# A nanobody against the phosphocarrier protein HPr

The starting design is a 118-residue nanobody that sits across helices and neighbouring loops of an HPr family phosphocarrier protein from Bacillaceae.

Starting nanobody: QVQLVQSGGGLVQAGGSLRLSCAASVRLNSNIIVGWYRQAPGKQRELVADIFSERRIKYADSGKGRFTISRDNAKNTVYLQMNRLKPEDTAVYYCHALNVLDVGDDAWGQGTQVTVSS

Target: MMEQEITVTIKDGLHARPAADLVKKLGTVSSAVQLYSGQKEYNPKSIISLMSGTIKEGETIRVVVTGSDEEETMAWLNDFFAGKTL

The two are predicted to dock like this:
């Protein structure tokens, strides 16, 4: 299990387009992933879950990754929330 | 395959208004998120607004309070009403549709130029 706090620097936050990109990528990984914005929990493999709230630009989220590819998955998530994979 | 056809752009003086339209080739039901994006020369494409439902609308800060997104599911059309336009709103505007049941099958409109003169 890996856990990190990541600051979201995606312009305008995690709106529909980057949310779709995240769901697409995480569909290819074996690790379980959870995102937390304060008390709100998101399943980033579900577009409905991601769109249930608002993850804002500049916000720090808590990211939990558990699985055989957790190191690669966490590394990609850091790049994604930095806006580097868009 | 979803096709999106845009209309309604053009040249307008600062302070003016425009309404952009985006007509879809498929039914715009509750599983479709529709959004408007824009791209100015030399800049990345950025969010303007998206709408999942009438109670689930997000606006980017740049147009908040001036722009209104709406959808008419009977006409399979989404609108962006842009009021109090500024020269910095000059860009090519694109509509986007995302099916939540198949996030890999999203679509973009062809783009429409909006030019706001000072």
């Amino acid at each position: 299990m890996m856990e990190q706090e990541i600051t979201v620097t995606i312009k305008d936050g995690l709106h529909a387009r980057p949310a779709a990109d995240l769901v697409k990528k995480l569909g290819t990984v074996s690790s379980a992933v959870q995102l937390y914005s304060g008390q709100k929990e998101y399943n980033p493999k579900s577009i409905i879950s991601l769109m249930s709230g608002t993850i804002k630009e500049g916000e720090t989220i808590r990211v939990v990754v558990t699985g055989s590819d957790e190191e690669e998955t966490m590394a990609w998530l850091n790049d994604f929330f930095a806006g580097k994979t868009l | 395959q979803v096709q999106l056809v845009q209309s309604g752009g053009g040249l307008v003086q600062a302070g003016g208004s425009l309404r952009l339209s985006c007509a879809a080739s498929v039914r715009l039901n509750s599983n479709i998120i529709v959004g408007w994006y824009r791209q100015a020369p030399g800049k990345q494409r950025e969010l303007v607004a998206d709408i999942f439902s009438e109670r689930r609308i997000k606006y980017a800060d740049s147009g908040k309070g001036r722009f209104t997104i709406s959808r008419d599911n009977a006409k399979n059309t989404v609108y962006l009403q842009m009021n109090r336009l500024k020269p910095e709103d000059t860009a090519v505007y694109y509509c986007h549709a995302l099916n939540v049941l198949d996030v890999g099958d999203d679509a973009w409109g062809q783009g429409t130029q909006v030019t706001v003169s000072s």

Numbering runs sequentially along each chain, without an antibody scheme, and residues are the binder's unless called the target's. CDR3 lays L98, V100 and V103 over a hydrophobic patch formed by target A20, V23, I47 and I48. CDR2 hydrogen-bonds to the target backbone through D50, R56 and K58, while the framework meets target K11, D12, H15 and R17. All structures and binding effects here come from computation, not experiment.

## CDR2 and the base of CDR3

What does D50S+R56F+L98Y do to the starting design?

Prediction: The mutant ranks far worse and cannot be placed reliably on the target. Originally, D50 and R56 bond to the target backbone, and L98 rests against target A20 and I47. Lost bonds or crowding by tyrosine could be responsible, but the mutations cannot be separated.

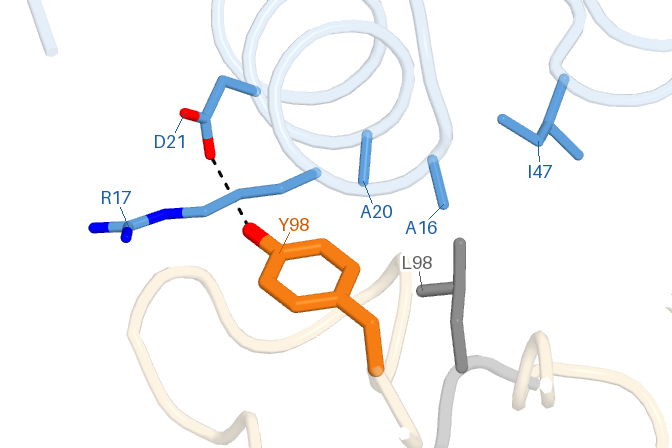
L98Y is shown near target A16, R17, A20, D21 and I47, with the old side chain gray, the new one orange and target residues blue. Only one of the repeated predictions is pictured each time, with dashes for its possible hydrogen bonds; the text counts only contacts that most of the models share.

How does D50K+L98V fare?

Prediction: Computed affinity falls sharply, and no trustworthy pose emerges. Lysine cannot accept a hydrogen bond as D50 presumably does from the backbone of target A16, and valine has less reach than leucine. Either could matter.

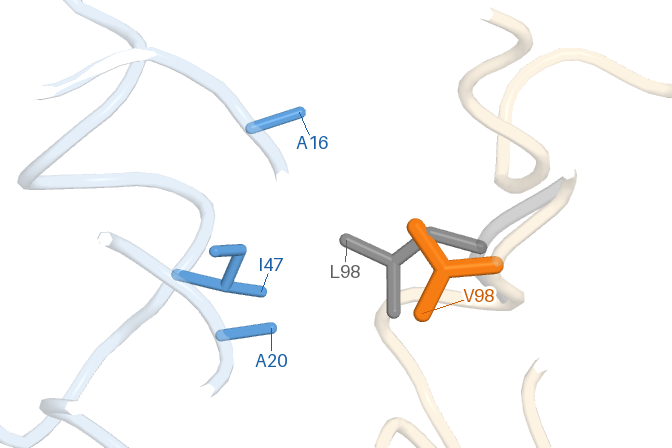
L98V is laid onto the earlier design's pose beside target A16, A20 and I47.

## The target's loops and charged rim

What follows from K58R+N99S?

Prediction: The ranking is about the same, so the start remains the incumbent. R58 stays against target H15 and trades a backbone bond with target D12 for bonds with target L14 and G53. R56 loses its bond to target M51, so gains and losses may cancel. Position 99 makes no lasting contact either way.

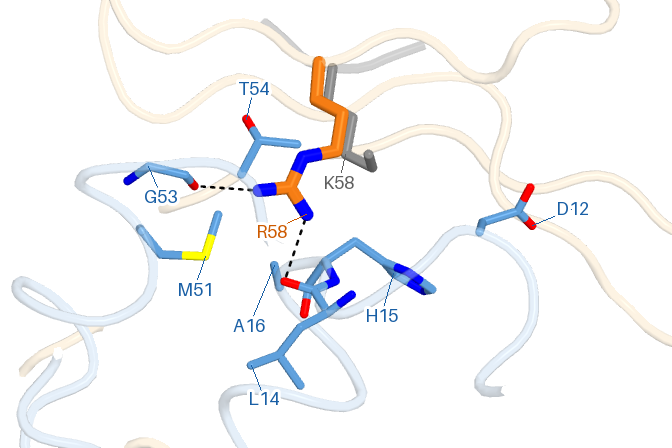
K58R is shown among target D12, L14, H15, M51 and G53.

And S30N+K58R+D106E?

Prediction: Modelled affinity is essentially unchanged, and the mutant is set aside. R58 again reaches the backbone of target L14, while position 30 in CDR1 stays out of steady contact. In CDR3, E106 preserves the salt bridge to target K24 but approaches the like charge of target D21.

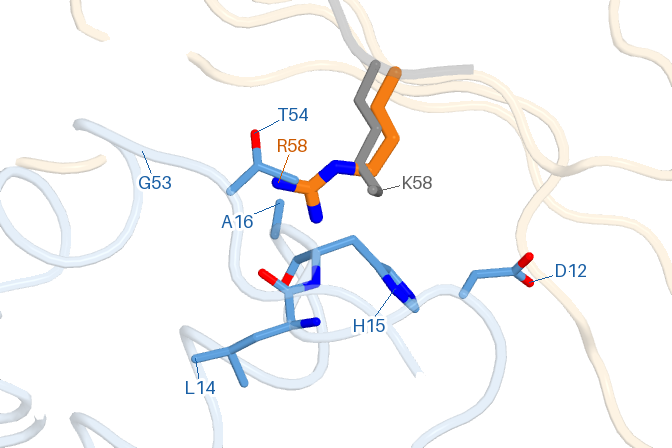
K58R appears with target D12, L14, H15, G53 and T54.

What happens with N99S+D106E?

Prediction: The pair is predicted to stabilize the complex and gives a new incumbent. E106 bridges to target K24 as aspartate does, S99 has no steady partner, and D50 now also rests against target A16. These small shifts do not clearly explain the gain, and each mutation has already appeared in a neutral mutant.

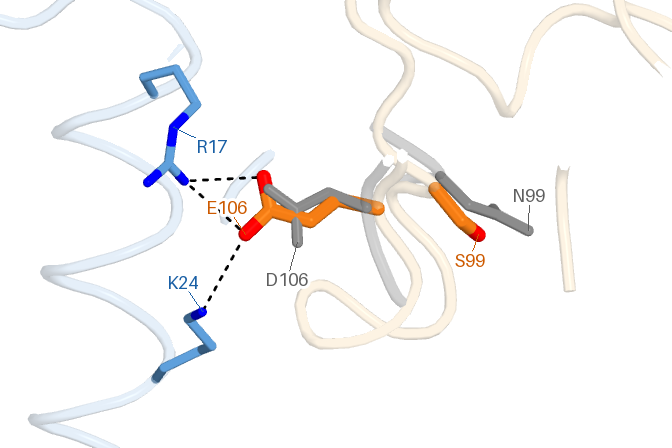
D106E and N99S are shown with target R17 and K24.

## The hydrophobic patch and the backbone beside it

How does the incumbent respond to F52L+V100E?

Prediction: It ranks worse with them. At CDR2 position 52, leucine keeps phenylalanine's contact with target M51 but loses target I48. E100 retains valine's contacts with target I47 and I48 and adds a bond to the latter's backbone. This mixed exchange leaves the cause unclear.

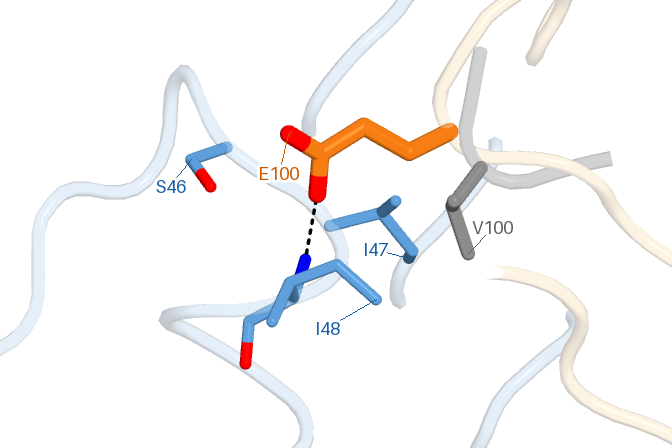
V100E is shown beside target S46, I47 and I48.

What about R56T+K58H+S99D?

Prediction: Expected affinity falls. T56 touches target M51 without arginine's backbone bond, and H58 gives up lysine's contacts with target D12 and H15. D99 has no steady partner. The shorter CDR2 side chains plausibly fail to reach the target backbone.

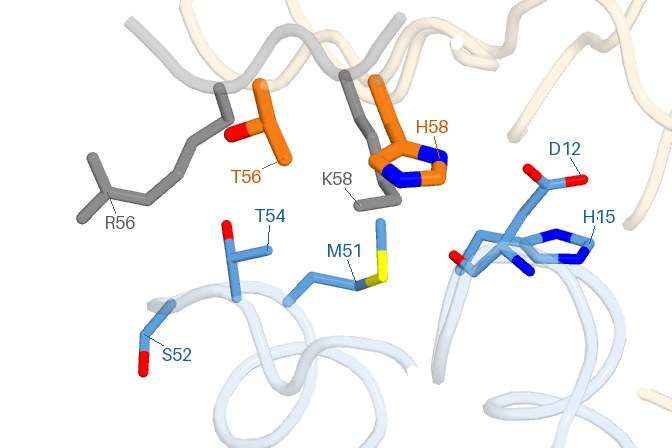
K58H and R56T appear with target D12, H15, M51, S52 and T54.

Where does D50V+K58W rank?

Prediction: It ranks far worse, with no dependable pose. The incumbent bonds to the backbone of target A16 through D50 and of target D12 through K58. A nonpolar valine and a bulky tryptophan probably suit these polar sites poorly.

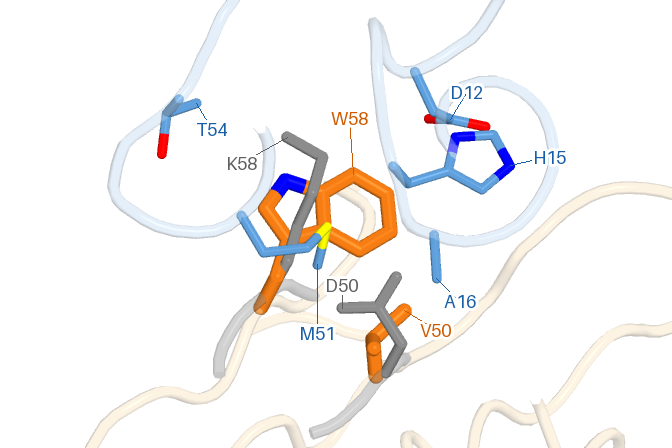
K58W and D50V are overlaid on the earlier pose near target D12, H15 and A16.

What is the effect of R56W+L98D?

Prediction: The mutations are predicted to destabilize the complex greatly, leaving its geometry uncertain. Tryptophan replaces an arginine bonded to the backbone of target M51, and aspartate replaces a leucine lying against target A20. Burying a charge there would probably be costly, though its share is unknown.

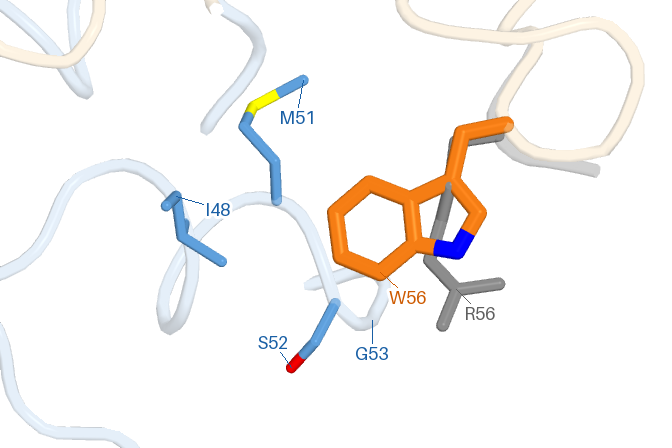
R56W is laid onto the earlier pose beside target I48, M51, S52 and G53.

How does F52A+K58R compare?

Prediction: This mutant ranks worse. A52 only grazes target M51 and loses target I48, while binder H96 parts from target R17. R58 bonds to the backbone of target D12 and L14. Since earlier mutants tolerate K58R, the loss of hydrophobic bulk at 52 is the likelier cause.

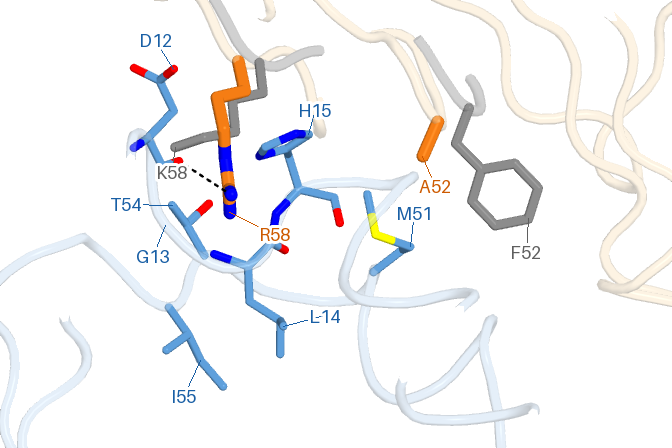
K58R and F52A are shown with target D12, L14, H15 and M51.

## Around target A16 and K24

What comes of D50T+E106G?

Prediction: Modelled affinity falls steeply, and the binding pose is unresolved. Two carboxylates disappear, one bonded to the backbone of target A16 and one paired with target K24. Either loss may contribute.

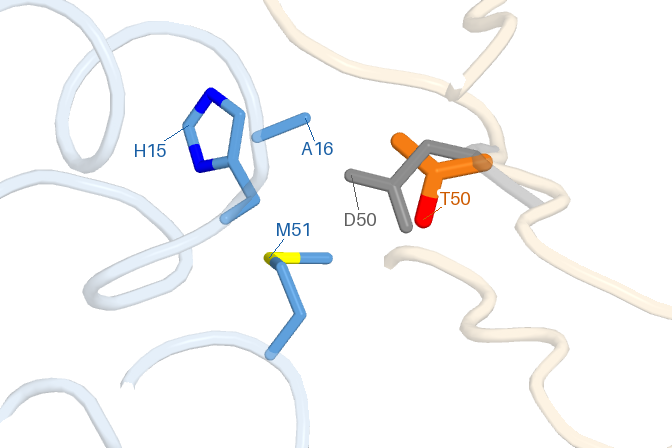
D50T is overlaid on the earlier pose with target H15, A16 and M51.

What does D50H+R56H+V103L do?

Prediction: It ranks worse than the incumbent. H50 keeps the backbone bond to target A16 and also touches target H15 and M51. H56 stays against target S52 but loses the bond to target M51. L103 gives up target A20 and gains a bond from its own backbone to target K24. Keeping the bond at 50 may explain why this decline is milder than with other replacements there.

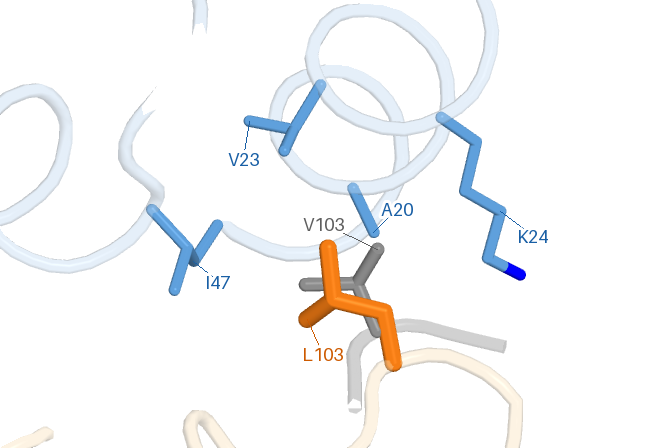
V103L is shown among target A20, V23, K24 and I47.

And D50Y+V103L?

Prediction: Computed affinity falls a long way. Y50 leans on target M51 with no bond to target A16, K58 loses its bond to target D12, and L103 lacks valine's contact with target I47. The previous mutant also carries V103L, which points to tyrosine as the likely source of the larger drop.

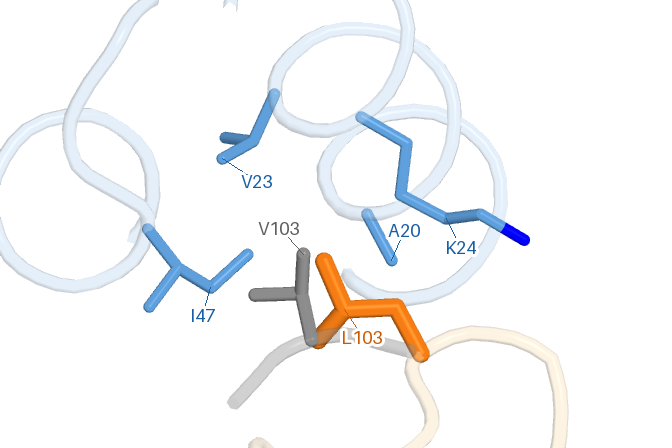
V103L appears in this mutant beside target A20, V23, K24 and I47.

## Along the target from S46 to T54

How does K58R+V100E+D102N fare?

Prediction: Expected affinity rises, and all three mutations join the incumbent. R58 bonds to the backbone of target L14 in place of D12. E100 still lies against target I47 and I48 and adds a hydrogen bond to target S46, while position 102 remains without steady contact. Elsewhere, Y37 gains a bond to target H15, and R56 one to the backbone of target S52. Glutamate may suit this polar edge of the patch, but V100E and K58R also occur in losing mutants, so the credit belongs to the combination.

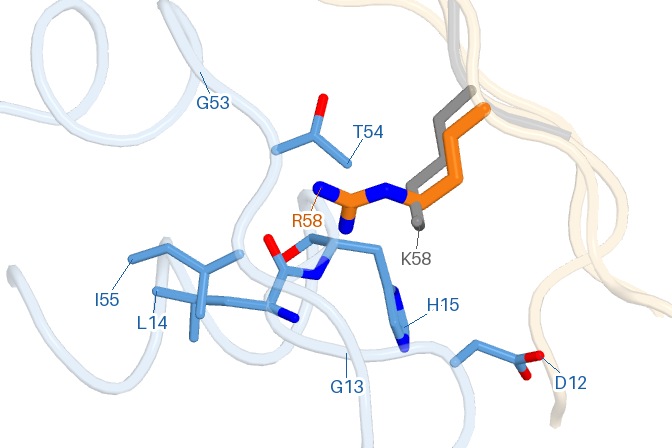
K58R is shown with target D12, L14, H15, G53, T54 and I55.

What happens with V34M+F52L?

Prediction: The mutant ranks better and becomes the incumbent. Position 34 in CDR1 has no steady target contact before or after. L52 keeps target M51 but lets go of target I48 and S52, while E100 gains a backbone bond to target I48 and R58 meets target T54. A subtle reseating may help, though the contacts do not settle it. F52L and V100E, unfavorable together earlier, now coexist in a better design, suggesting that their surroundings matter.

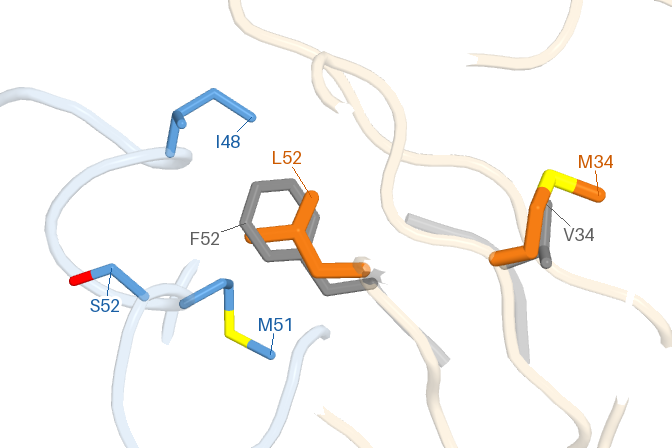
F52L and V34M appear with target I48, M51 and S52.

What is the effect of R56Q+G104L?

Prediction: The pair is predicted to destabilize the complex and is not kept. Q56 bonds to the backbone of target S52 but loses target G53. Where glycine only brushes target K24, L104 meets target A20, V23, K24 and I47. However, R58 loses backbone bonds to target D12 and I55 while gaining one to target G53, and E100 no longer rests against target I48. The added bulk may disturb the fit elsewhere.

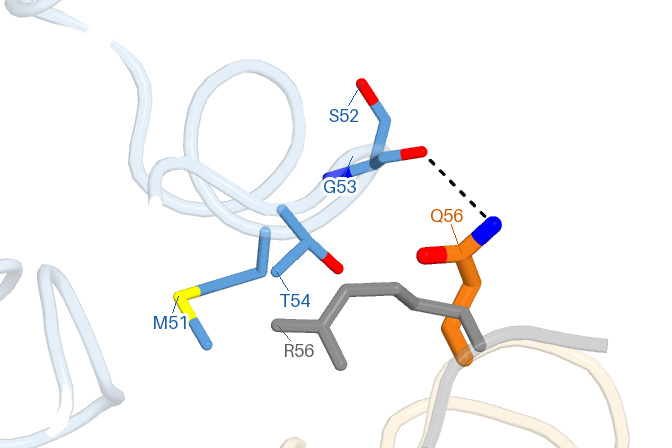
R56Q is shown beside target M51, S52, G53 and T54.

## The whole interface

The best design carries V34M+F52L+K58R+N99S+V100E+D102N+D106E. It ranks far better than the start, and its interface is modelled with confidence.

Final nanobody: QVQLVQSGGGLVQAGGSLRLSCAASVRLNSNIIMGWYRQAPGKQRELVADILSERRIRYADSGKGRFTISRDNAKNTVYLQMNRLKPEDTAVYYCHALSELNVGDEAWGQGTQVTVSS

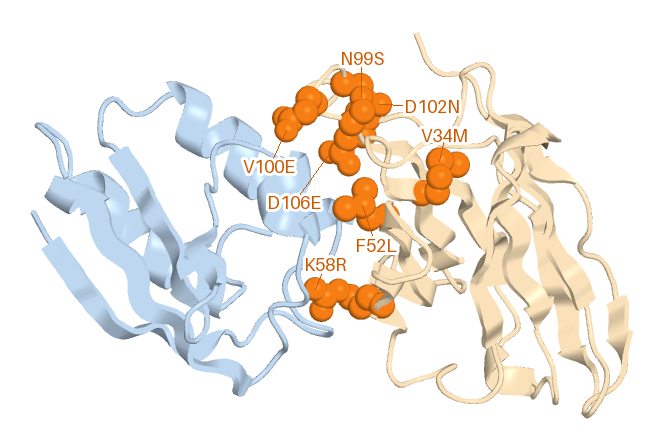
The final complex shows the target in pale blue and the binder in pale orange, with side chains that differ from the start as orange spheres.

The predictions favor a hydrophobic centre bordered by polar contacts. L98 and V103 cover target A20 and I47, and position 52 appears to need enough nonpolar bulk to meet target M51, with leucine sufficient in the final setting. D50 bonds to the backbone of target A16, while long, basic side chains at 56 and 58 reach along the adjoining loops. Glutamate at 100 meets target S46 and nearby backbone, and glutamate at 106 pairs with target R17 and K24. Framework Y37, E46, L47 and W108 complete the surface around target K11, H15 and R17.

The predictions argue against replacing D50 or L98, giving up arginine at 56, placing a ring at 58 or shrinking 52 to alanine. Because every mutant combines mutations, these preferences are inferences, and extra contacts alone do not ensure higher predicted affinity.